# Antibody substitutions against a Flavobacterium choice-of-anchor D protein

The target is a choice-of-anchor D domain-containing protein from Flavobacterium.

Target sequence: MVQSGFVSLPFTEDDSTTIEDVTSLTISNYGTTALTVSVNGVPRTVPAFNADIGVPFGSFNIPGDGTATAKLEIKFAFVGGTGNAILDYRKLIHPLNC

Starting antibody Fv, numbered sequentially along each chain: VH: QVQLQESGPGLVKPSETLSLTCTVSGFSDSFYQIHWVRQAPGKGLEWLGVIWPRGRTRYNTPFTSRLTISVDTSKNQFSLKLSSVTAADTAVYYCARSQSQAFDHWGQGTLVTVSS VL: EIVLTQSPDFQSVTPKEKVTITCRASQSVFHLLHWYQQKPDQSPKLLIKHISESVSGIPSRFSGSGSGTDFTLTINSLEAEDAATYYCQQRFGFLATFGQGTKLEIK

All structures and binding changes described here are computed predictions, not laboratory measurements.

## Heavy-chain Q99H/Q101M

Can histidine and methionine replace two CDR-H3 glutamines? Heavy-chain Gln99 hydrogen-bonds to target Thr18, while Gln101 bonds to the backbone of target Pro10 and rests against Phe11.

Predicted affinity holds steady, and the starting design remains the incumbent. His99 bonds to target Ser16 instead, and Met101 keeps the Phe11 contact, which may matter more than the lost backbone bond.

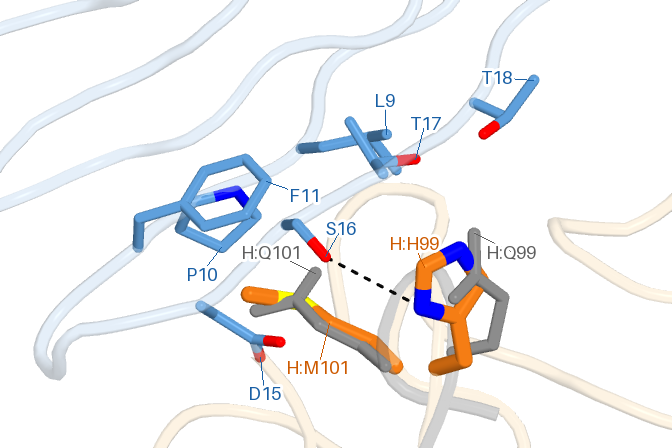
Heavy-chain Q99H/Q101M near target Pro10, Phe11, Ser16 and Thr18, with old side chains gray, new ones orange and target residues blue. Each close-up shows one of several predicted models, with close polar atoms joined by dashes; the text counts only contacts that most of the models share.

## Heavy-chain Q33E with light-chain R91Y

What happens when an acid arrives and a base leaves? Heavy-chain Gln33 hydrogen-bonds to target Asp15, whereas light-chain Arg91 has no consistent partner.

The predicted effect is strongly negative. The antibody cannot be placed reliably, so repulsion between its new glutamate and target Asp15 is only a possible explanation.

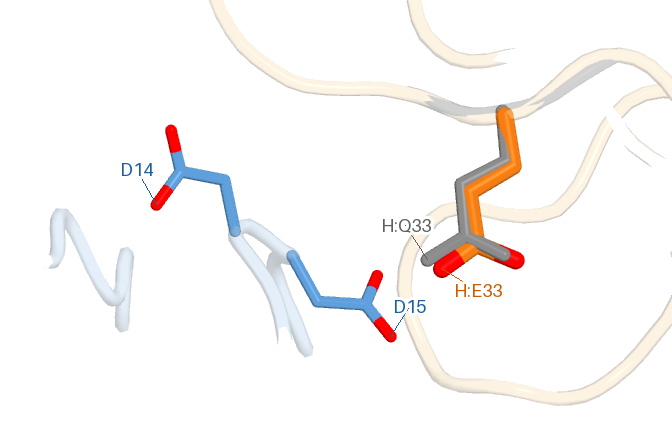
Heavy-chain Q33E, laid onto the earlier design's pose, near target Asp14 and Asp15.

## Heavy-chain R58Y

Can tyrosine stand in for heavy-chain Arg58, the CDR-H2 residue that forms a salt bridge with target Glu13?

The predicted effect is neutral, so arginine stays. Tyr58 hydrogen-bonds to the same glutamate, suggesting that an uncharged donor can serve here.

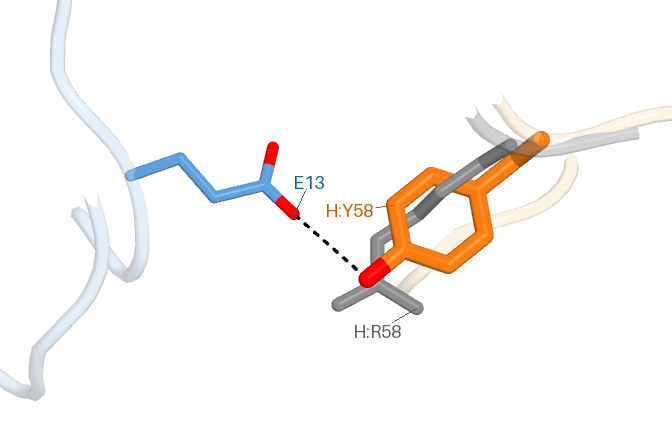
Heavy-chain R58Y beside target Glu13.

## Heavy-chain R56I/Q101E

How do isoleucine and glutamate fare together? They replace heavy-chain Arg56, which lies against target Thr82, and Gln101, the partner of target Pro10 and Phe11.

Predicted affinity decreases sharply, and no dependable pose emerges. Both substitutions make the antibody more negative, which may suit the target's acidic Glu13–Asp15 stretch poorly.

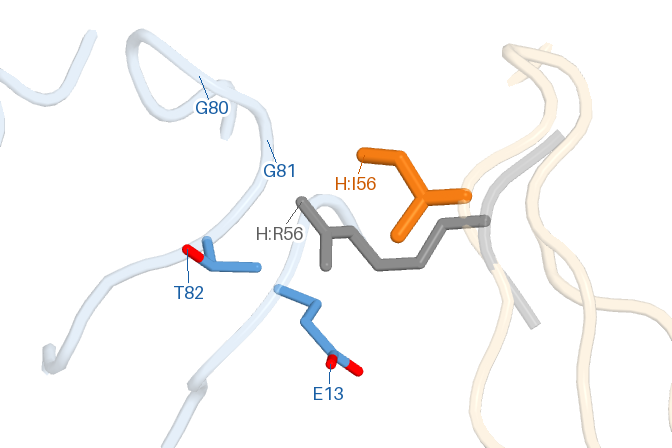
Heavy-chain R56I near target Glu13, Gly80 and Thr82.

## Light-chain K49V/H50F

What about a more hydrophobic entry to CDR-L2? Light-chain Lys49, in the framework, hydrogen-bonds to the backbone of target Thr18, and neighbouring His50 touches target Leu9.

The predicted effect is negative, with the pose too uncertain to read. Valine cannot supply lysine's hydrogen bond, but either substitution could be responsible.

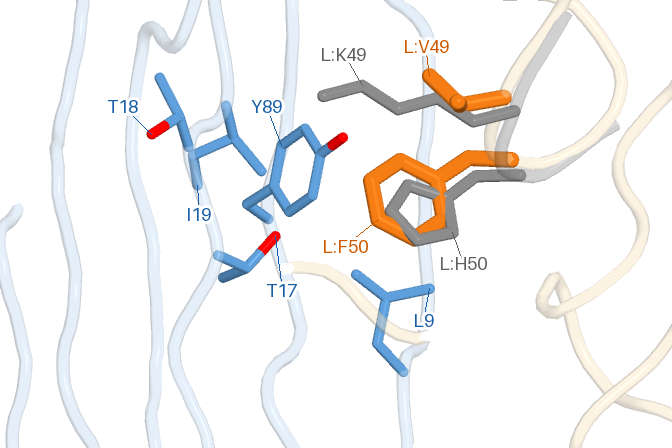
Light-chain K49V/H50F near target Leu9, Thr18 and Tyr89.

## Heavy-chain R56I/R58L

Can aliphatic side chains replace two CDR-H2 arginines? Heavy-chain Arg56 meets target Thr82, and Arg58 pairs with target Glu13.

Predicted affinity decreases, and the antibody's placement is again uncertain. Unlike arginine or tyrosine, leucine offers Glu13 no side-chain hydrogen bond, a plausible cost alongside the loss of Arg56.

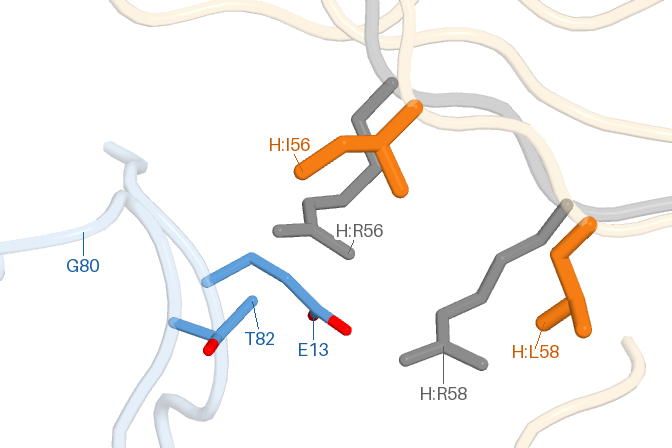
Heavy-chain R56I/R58L near target Glu13, Gly80 and Thr82.

## Light-chain L32P

What does proline do in CDR-L1, where light-chain Leu32 sits against target Pro10?

Predicted affinity is essentially unchanged, and the incumbent stands. Pro32 contacts target Leu9 instead, while light-chain His31 loses its contacts with target Val7 and the Phe6 backbone. This edge of the interface seems to tolerate rearrangement.

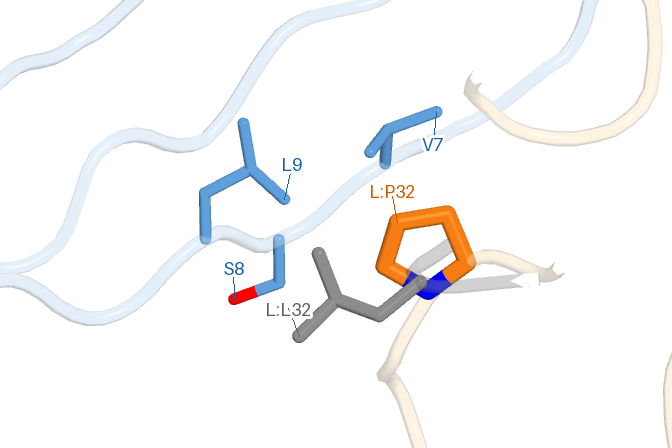
Light-chain L32P near target Val7, Ser8 and Leu9, with the old binder laid onto the new pose.

## Heavy-chain F31W/Q99H

What if a larger CDR-H1 ring accompanies His99? Heavy-chain Phe31 lies across target Asp15, Lys75, Phe76 and Ala77, with a backbone hydrogen bond to Ser16. Heavy-chain Gln99 bonds to target Thr18.

The modelled interface improves, making this candidate the incumbent. Trp31 keeps the backbone bond and trades packing against Ala77 for Ser16, while His99 only grazes the target. Elsewhere, heavy-chain Arg56 shifts to the backbone of target Gly80, and light-chain Phe94 meets target Glu13. The broad indole may cover the target's strands better, though this pair cannot separate the contributions.

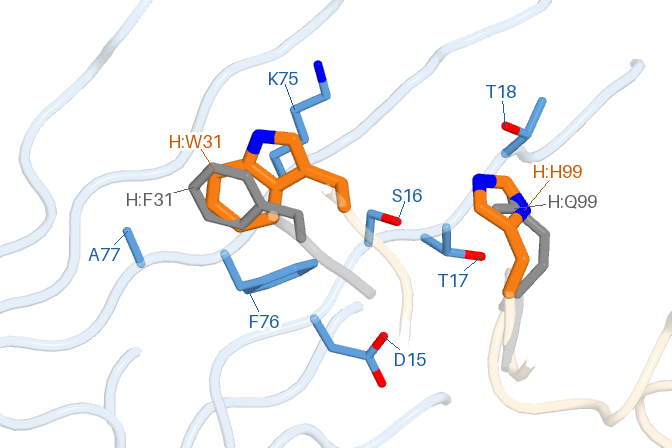
Heavy-chain F31W/Q99H near target Asp15, Ser16, Thr18 and Lys75.

## Light-chain F92Y

Does adding a hydroxyl matter at light-chain Phe92, a CDR-L3 contact for target Pro10?

The predicted effect is neutral, and the substitution is not kept. Tyr92 meets the same proline, so the hydroxyl apparently adds little.

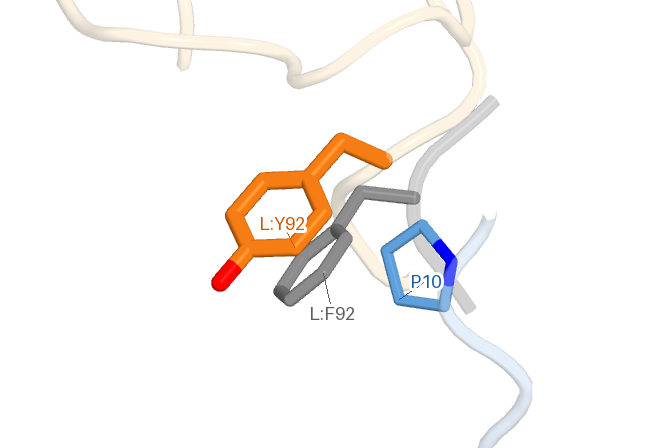
Light-chain F92Y beside target Pro10.

## Heavy-chain W31M

Can flexible methionine do the job of heavy-chain Trp31, which spans target Asp15, Ser16, Lys75 and Phe76?

The modelled interface deteriorates. Met31 reaches target Asp14, Lys75 and Ala77, but the backbone bond to Ser16 disappears. A flat, rigid ring may hold this loop against the strands more effectively.

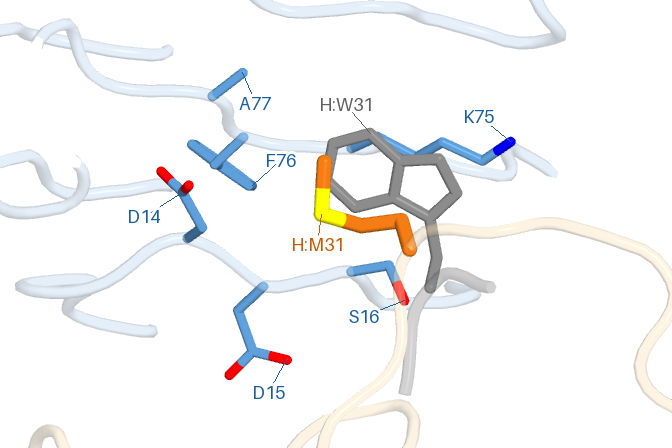
Heavy-chain W31M near target Asp14, Ser16, Lys75 and Ala77.

## Heavy-chain Q33S with light-chain G93H

What follows from shrinking one residue and enlarging another? Heavy-chain Gln33 bonds to target Asp15, and light-chain Gly93 just brushes target Thr12.

Predicted affinity decreases. Neither replacement finds a lasting partner. Serine is probably too short to reach Asp15, although the histidine may carry its own cost.

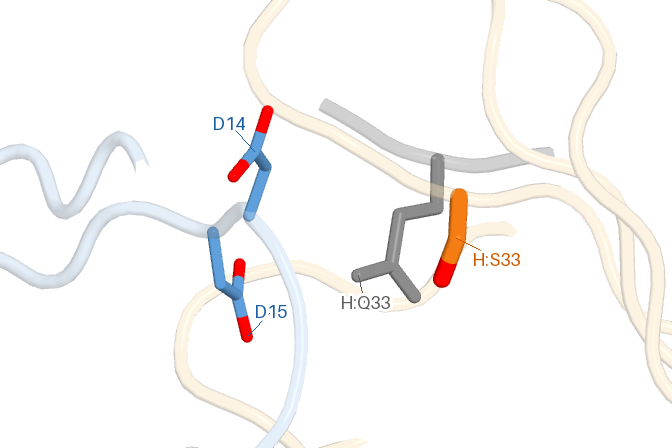
Heavy-chain Q33S near target Asp14 and Asp15.

## Heavy-chain R56P

How does CDR-H2 respond to proline in place of heavy-chain Arg56, which now hydrogen-bonds to the backbone of target Gly80?

The predicted effect is negative. Pro56 makes no persistent contact, heavy-chain Gln33 loses target Asp15, and light-chain Phe94 loses target Glu13. Arginine's reach and charge may both matter, consistent with the candidates carrying isoleucine here.

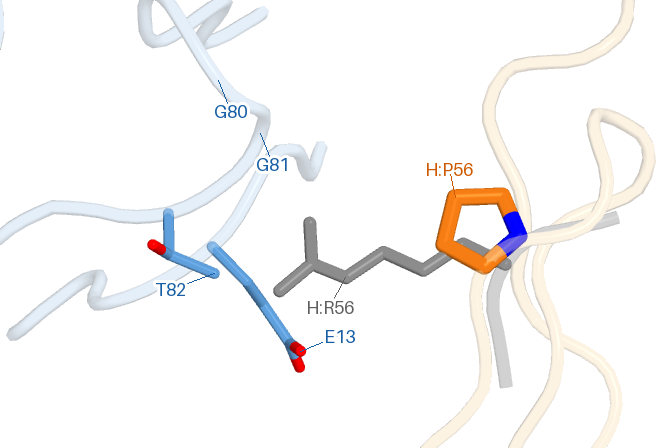
Heavy-chain R56P near target Glu13, Gly80 and Thr82.

## Light-chain R91K/F94A

Does side-chain size matter in CDR-L3? Light-chain Arg91 skims target Asp15, while Phe94 leans on target Glu13.

Predicted affinity stays level, leaving the incumbent in place. Lys91 and Ala94 preserve those contacts, so the aromatic ring appears dispensable.

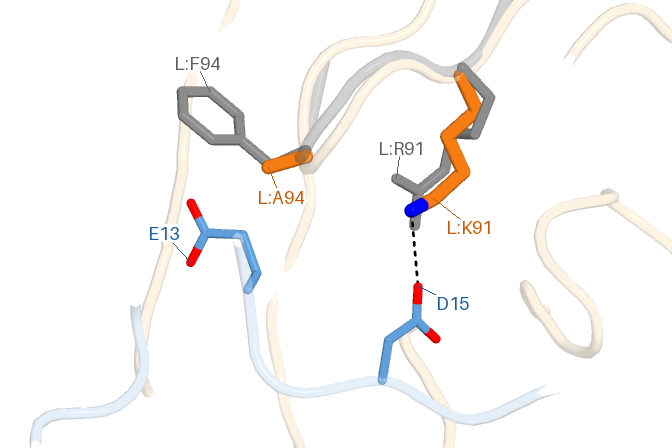
Light-chain R91K/F94A near target Glu13 and Asp15.

## Heavy-chain W52Y with light-chain G93K

What do a smaller aromatic and an extra positive charge bring? Heavy-chain Trp52 rests on target Glu13 and bonds to the Asp14 backbone, while light-chain Gly93 has only marginal contact with target Thr12.

Predicted affinity increases, and both substitutions enter the incumbent. Tyr52 keeps only the Glu13 contact, but heavy-chain Gln33 and Trp31 gain bonds to the backbones of target Asp14 and Asp15, respectively. Lys93 has no regular partner. The smaller ring might let its neighbours settle closer, or lysine might attract the acidic patch from a distance; neither is tested alone.

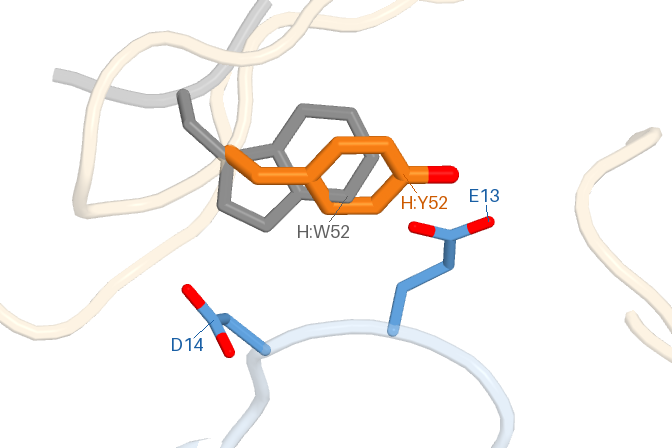
Heavy-chain W52Y beside target Glu13 and Asp14.

## Heavy-chain W31S with light-chain F94L

Can serine and leucine take over from two aromatics? Heavy-chain Trp31 now covers target Asp14, Lys75 and Ala77 and bonds to Asp15 and Ser16. Light-chain Phe94 hardly reaches target Glu13.

The modelled interface deteriorates badly. Leu94 contacts Glu13, but Ser31 engages only Lys75, through packing and a hydrogen bond. Since light-chain position 94 tolerates alanine in an earlier candidate, losing the indole is the likelier cause.

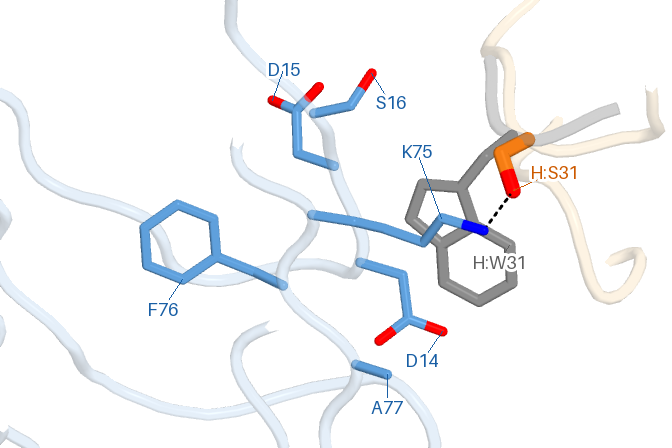
Heavy-chain W31S near target Asp14, Asp15, Ser16 and Lys75.

## Light-chain H31L

How does leucine compare with light-chain His31, which in the incumbent simply lies against target Val7?

The predicted effect is positive, and this candidate becomes the incumbent. Leu31 settles against target Leu9, although light-chain Phe30 and Phe92 lose touch with target Pro10. A nonpolar side chain probably suits this hydrophobic stretch of strand better than histidine does.

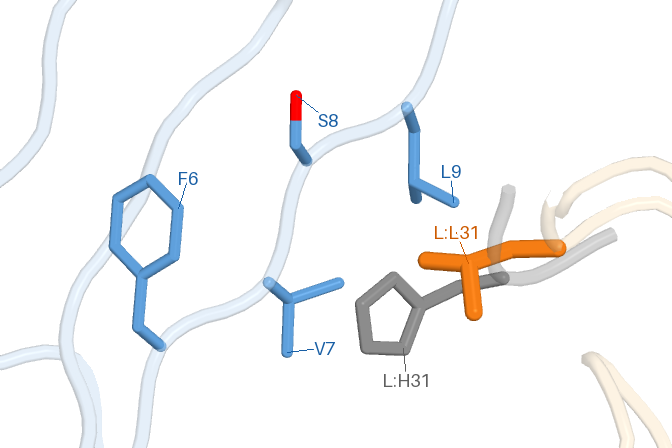
Light-chain H31L near target Val7, Ser8 and Leu9.

## Heavy-chain Q101W

What does tryptophan do in place of heavy-chain Gln101, which bonds to the backbone of target Pro10 and touches Phe11?

Predicted affinity decreases. Trp101 retains the bond but lies against Pro10 instead of Phe11. Heavy-chain Gln33, Arg54 and Arg56 also lose contacts with target Asp15, Ala77 and Thr82, respectively, suggesting that the bulk nudges the heavy chain out of position.

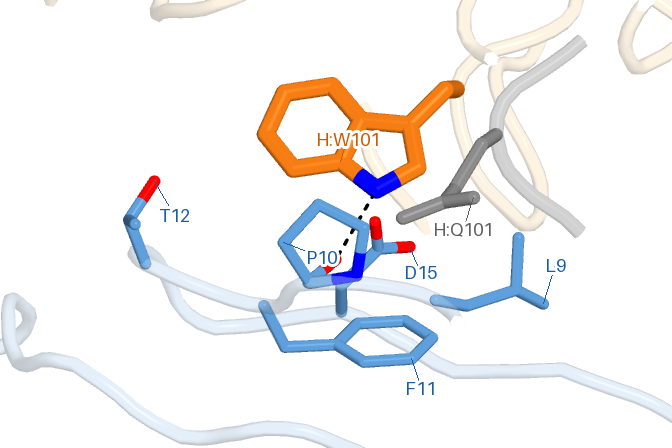
Heavy-chain Q101W near target Pro10, Phe11 and Asp15.

## Heavy-chain D29Q with light-chain H50F

What comes of removing a charge and making a ring more hydrophobic? Heavy-chain Asp29 forms a salt bridge with target Lys75, and light-chain His50 contacts target Leu9.

The predicted effect is large and negative. Phe50 still meets Leu9, but Gln29 finds no stable partner, and heavy-chain Trp31 loses contacts with target Asp14, Asp15 and Ala77. The salt bridge may anchor CDR-H1. However, both candidates containing H50F fare poorly, so it may share the blame.

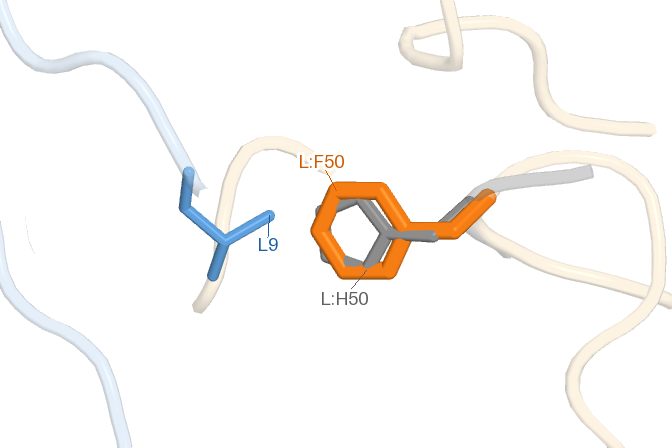
Light-chain H50F beside target Leu9.

## The resulting design and what the target wants

The best design combines heavy-chain F31W/W52Y/Q99H with light-chain H31L/G93K. Its predicted affinity is far above that of the start, and its interface is modelled with confidence.

Final sequence: VH: QVQLQESGPGLVKPSETLSLTCTVSGFSDSWYQIHWVRQAPGKGLEWLGVIYPRGRTRYNTPFTSRLTISVDTSKNQFSLKLSSVTAADTAVYYCARSHSQAFDHWGQGTLVTVSS VL: EIVLTQSPDFQSVTPKEKVTITCRASQSVFLLLHWYQQKPDQSPKLLIKHISESVSGIPSRFSGSGSGTDFTLTINSLEAEDAATYYCQQRFKFLATFGQGTKLEIK

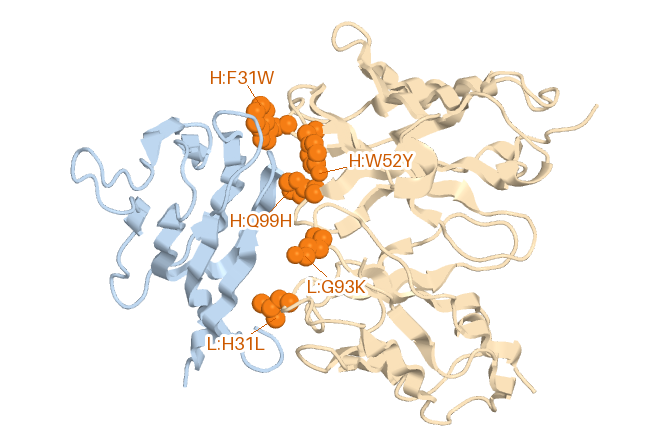
The whole final complex, with the target pale blue, the binder pale orange and side chains that differ from the start as orange spheres.

The predictions favor a large aromatic at heavy-chain position 31, where tryptophan bridges the target's Asp14–Ser16 segment and its Lys75–Ala77 strand. Around it they favor complementary charges: heavy-chain Asp29 facing target Lys75, Arg54 facing target Asp14, and Arg58, or a donor such as tyrosine, facing target Glu13. Heavy-chain Tyr52 adds a ring against that glutamate, Gln33 supplies hydrogen bonds to the acidic stretch, and Arg56 reaches the target's Thr82 loop.

In CDR-H3, the modelled interface uses heavy-chain His99 and Ser100 to hydrogen-bond along target Ser16–Thr18, and a slender side chain at heavy-chain position 101 to reach target Phe11. At light-chain position 31, the predictions prefer leucine against target Leu9, while CDR-L3 accepts several alternatives.

The predictions argue against a non-aromatic residue at heavy-chain position 31, proline at 56 and tryptophan at 101. Less certainly, because the evidence comes from paired substitutions, they also discourage adding acids near the target's acidic patch, shortening heavy-chain Gln33, neutralizing heavy-chain Asp29 and placing phenylalanine at light-chain position 50.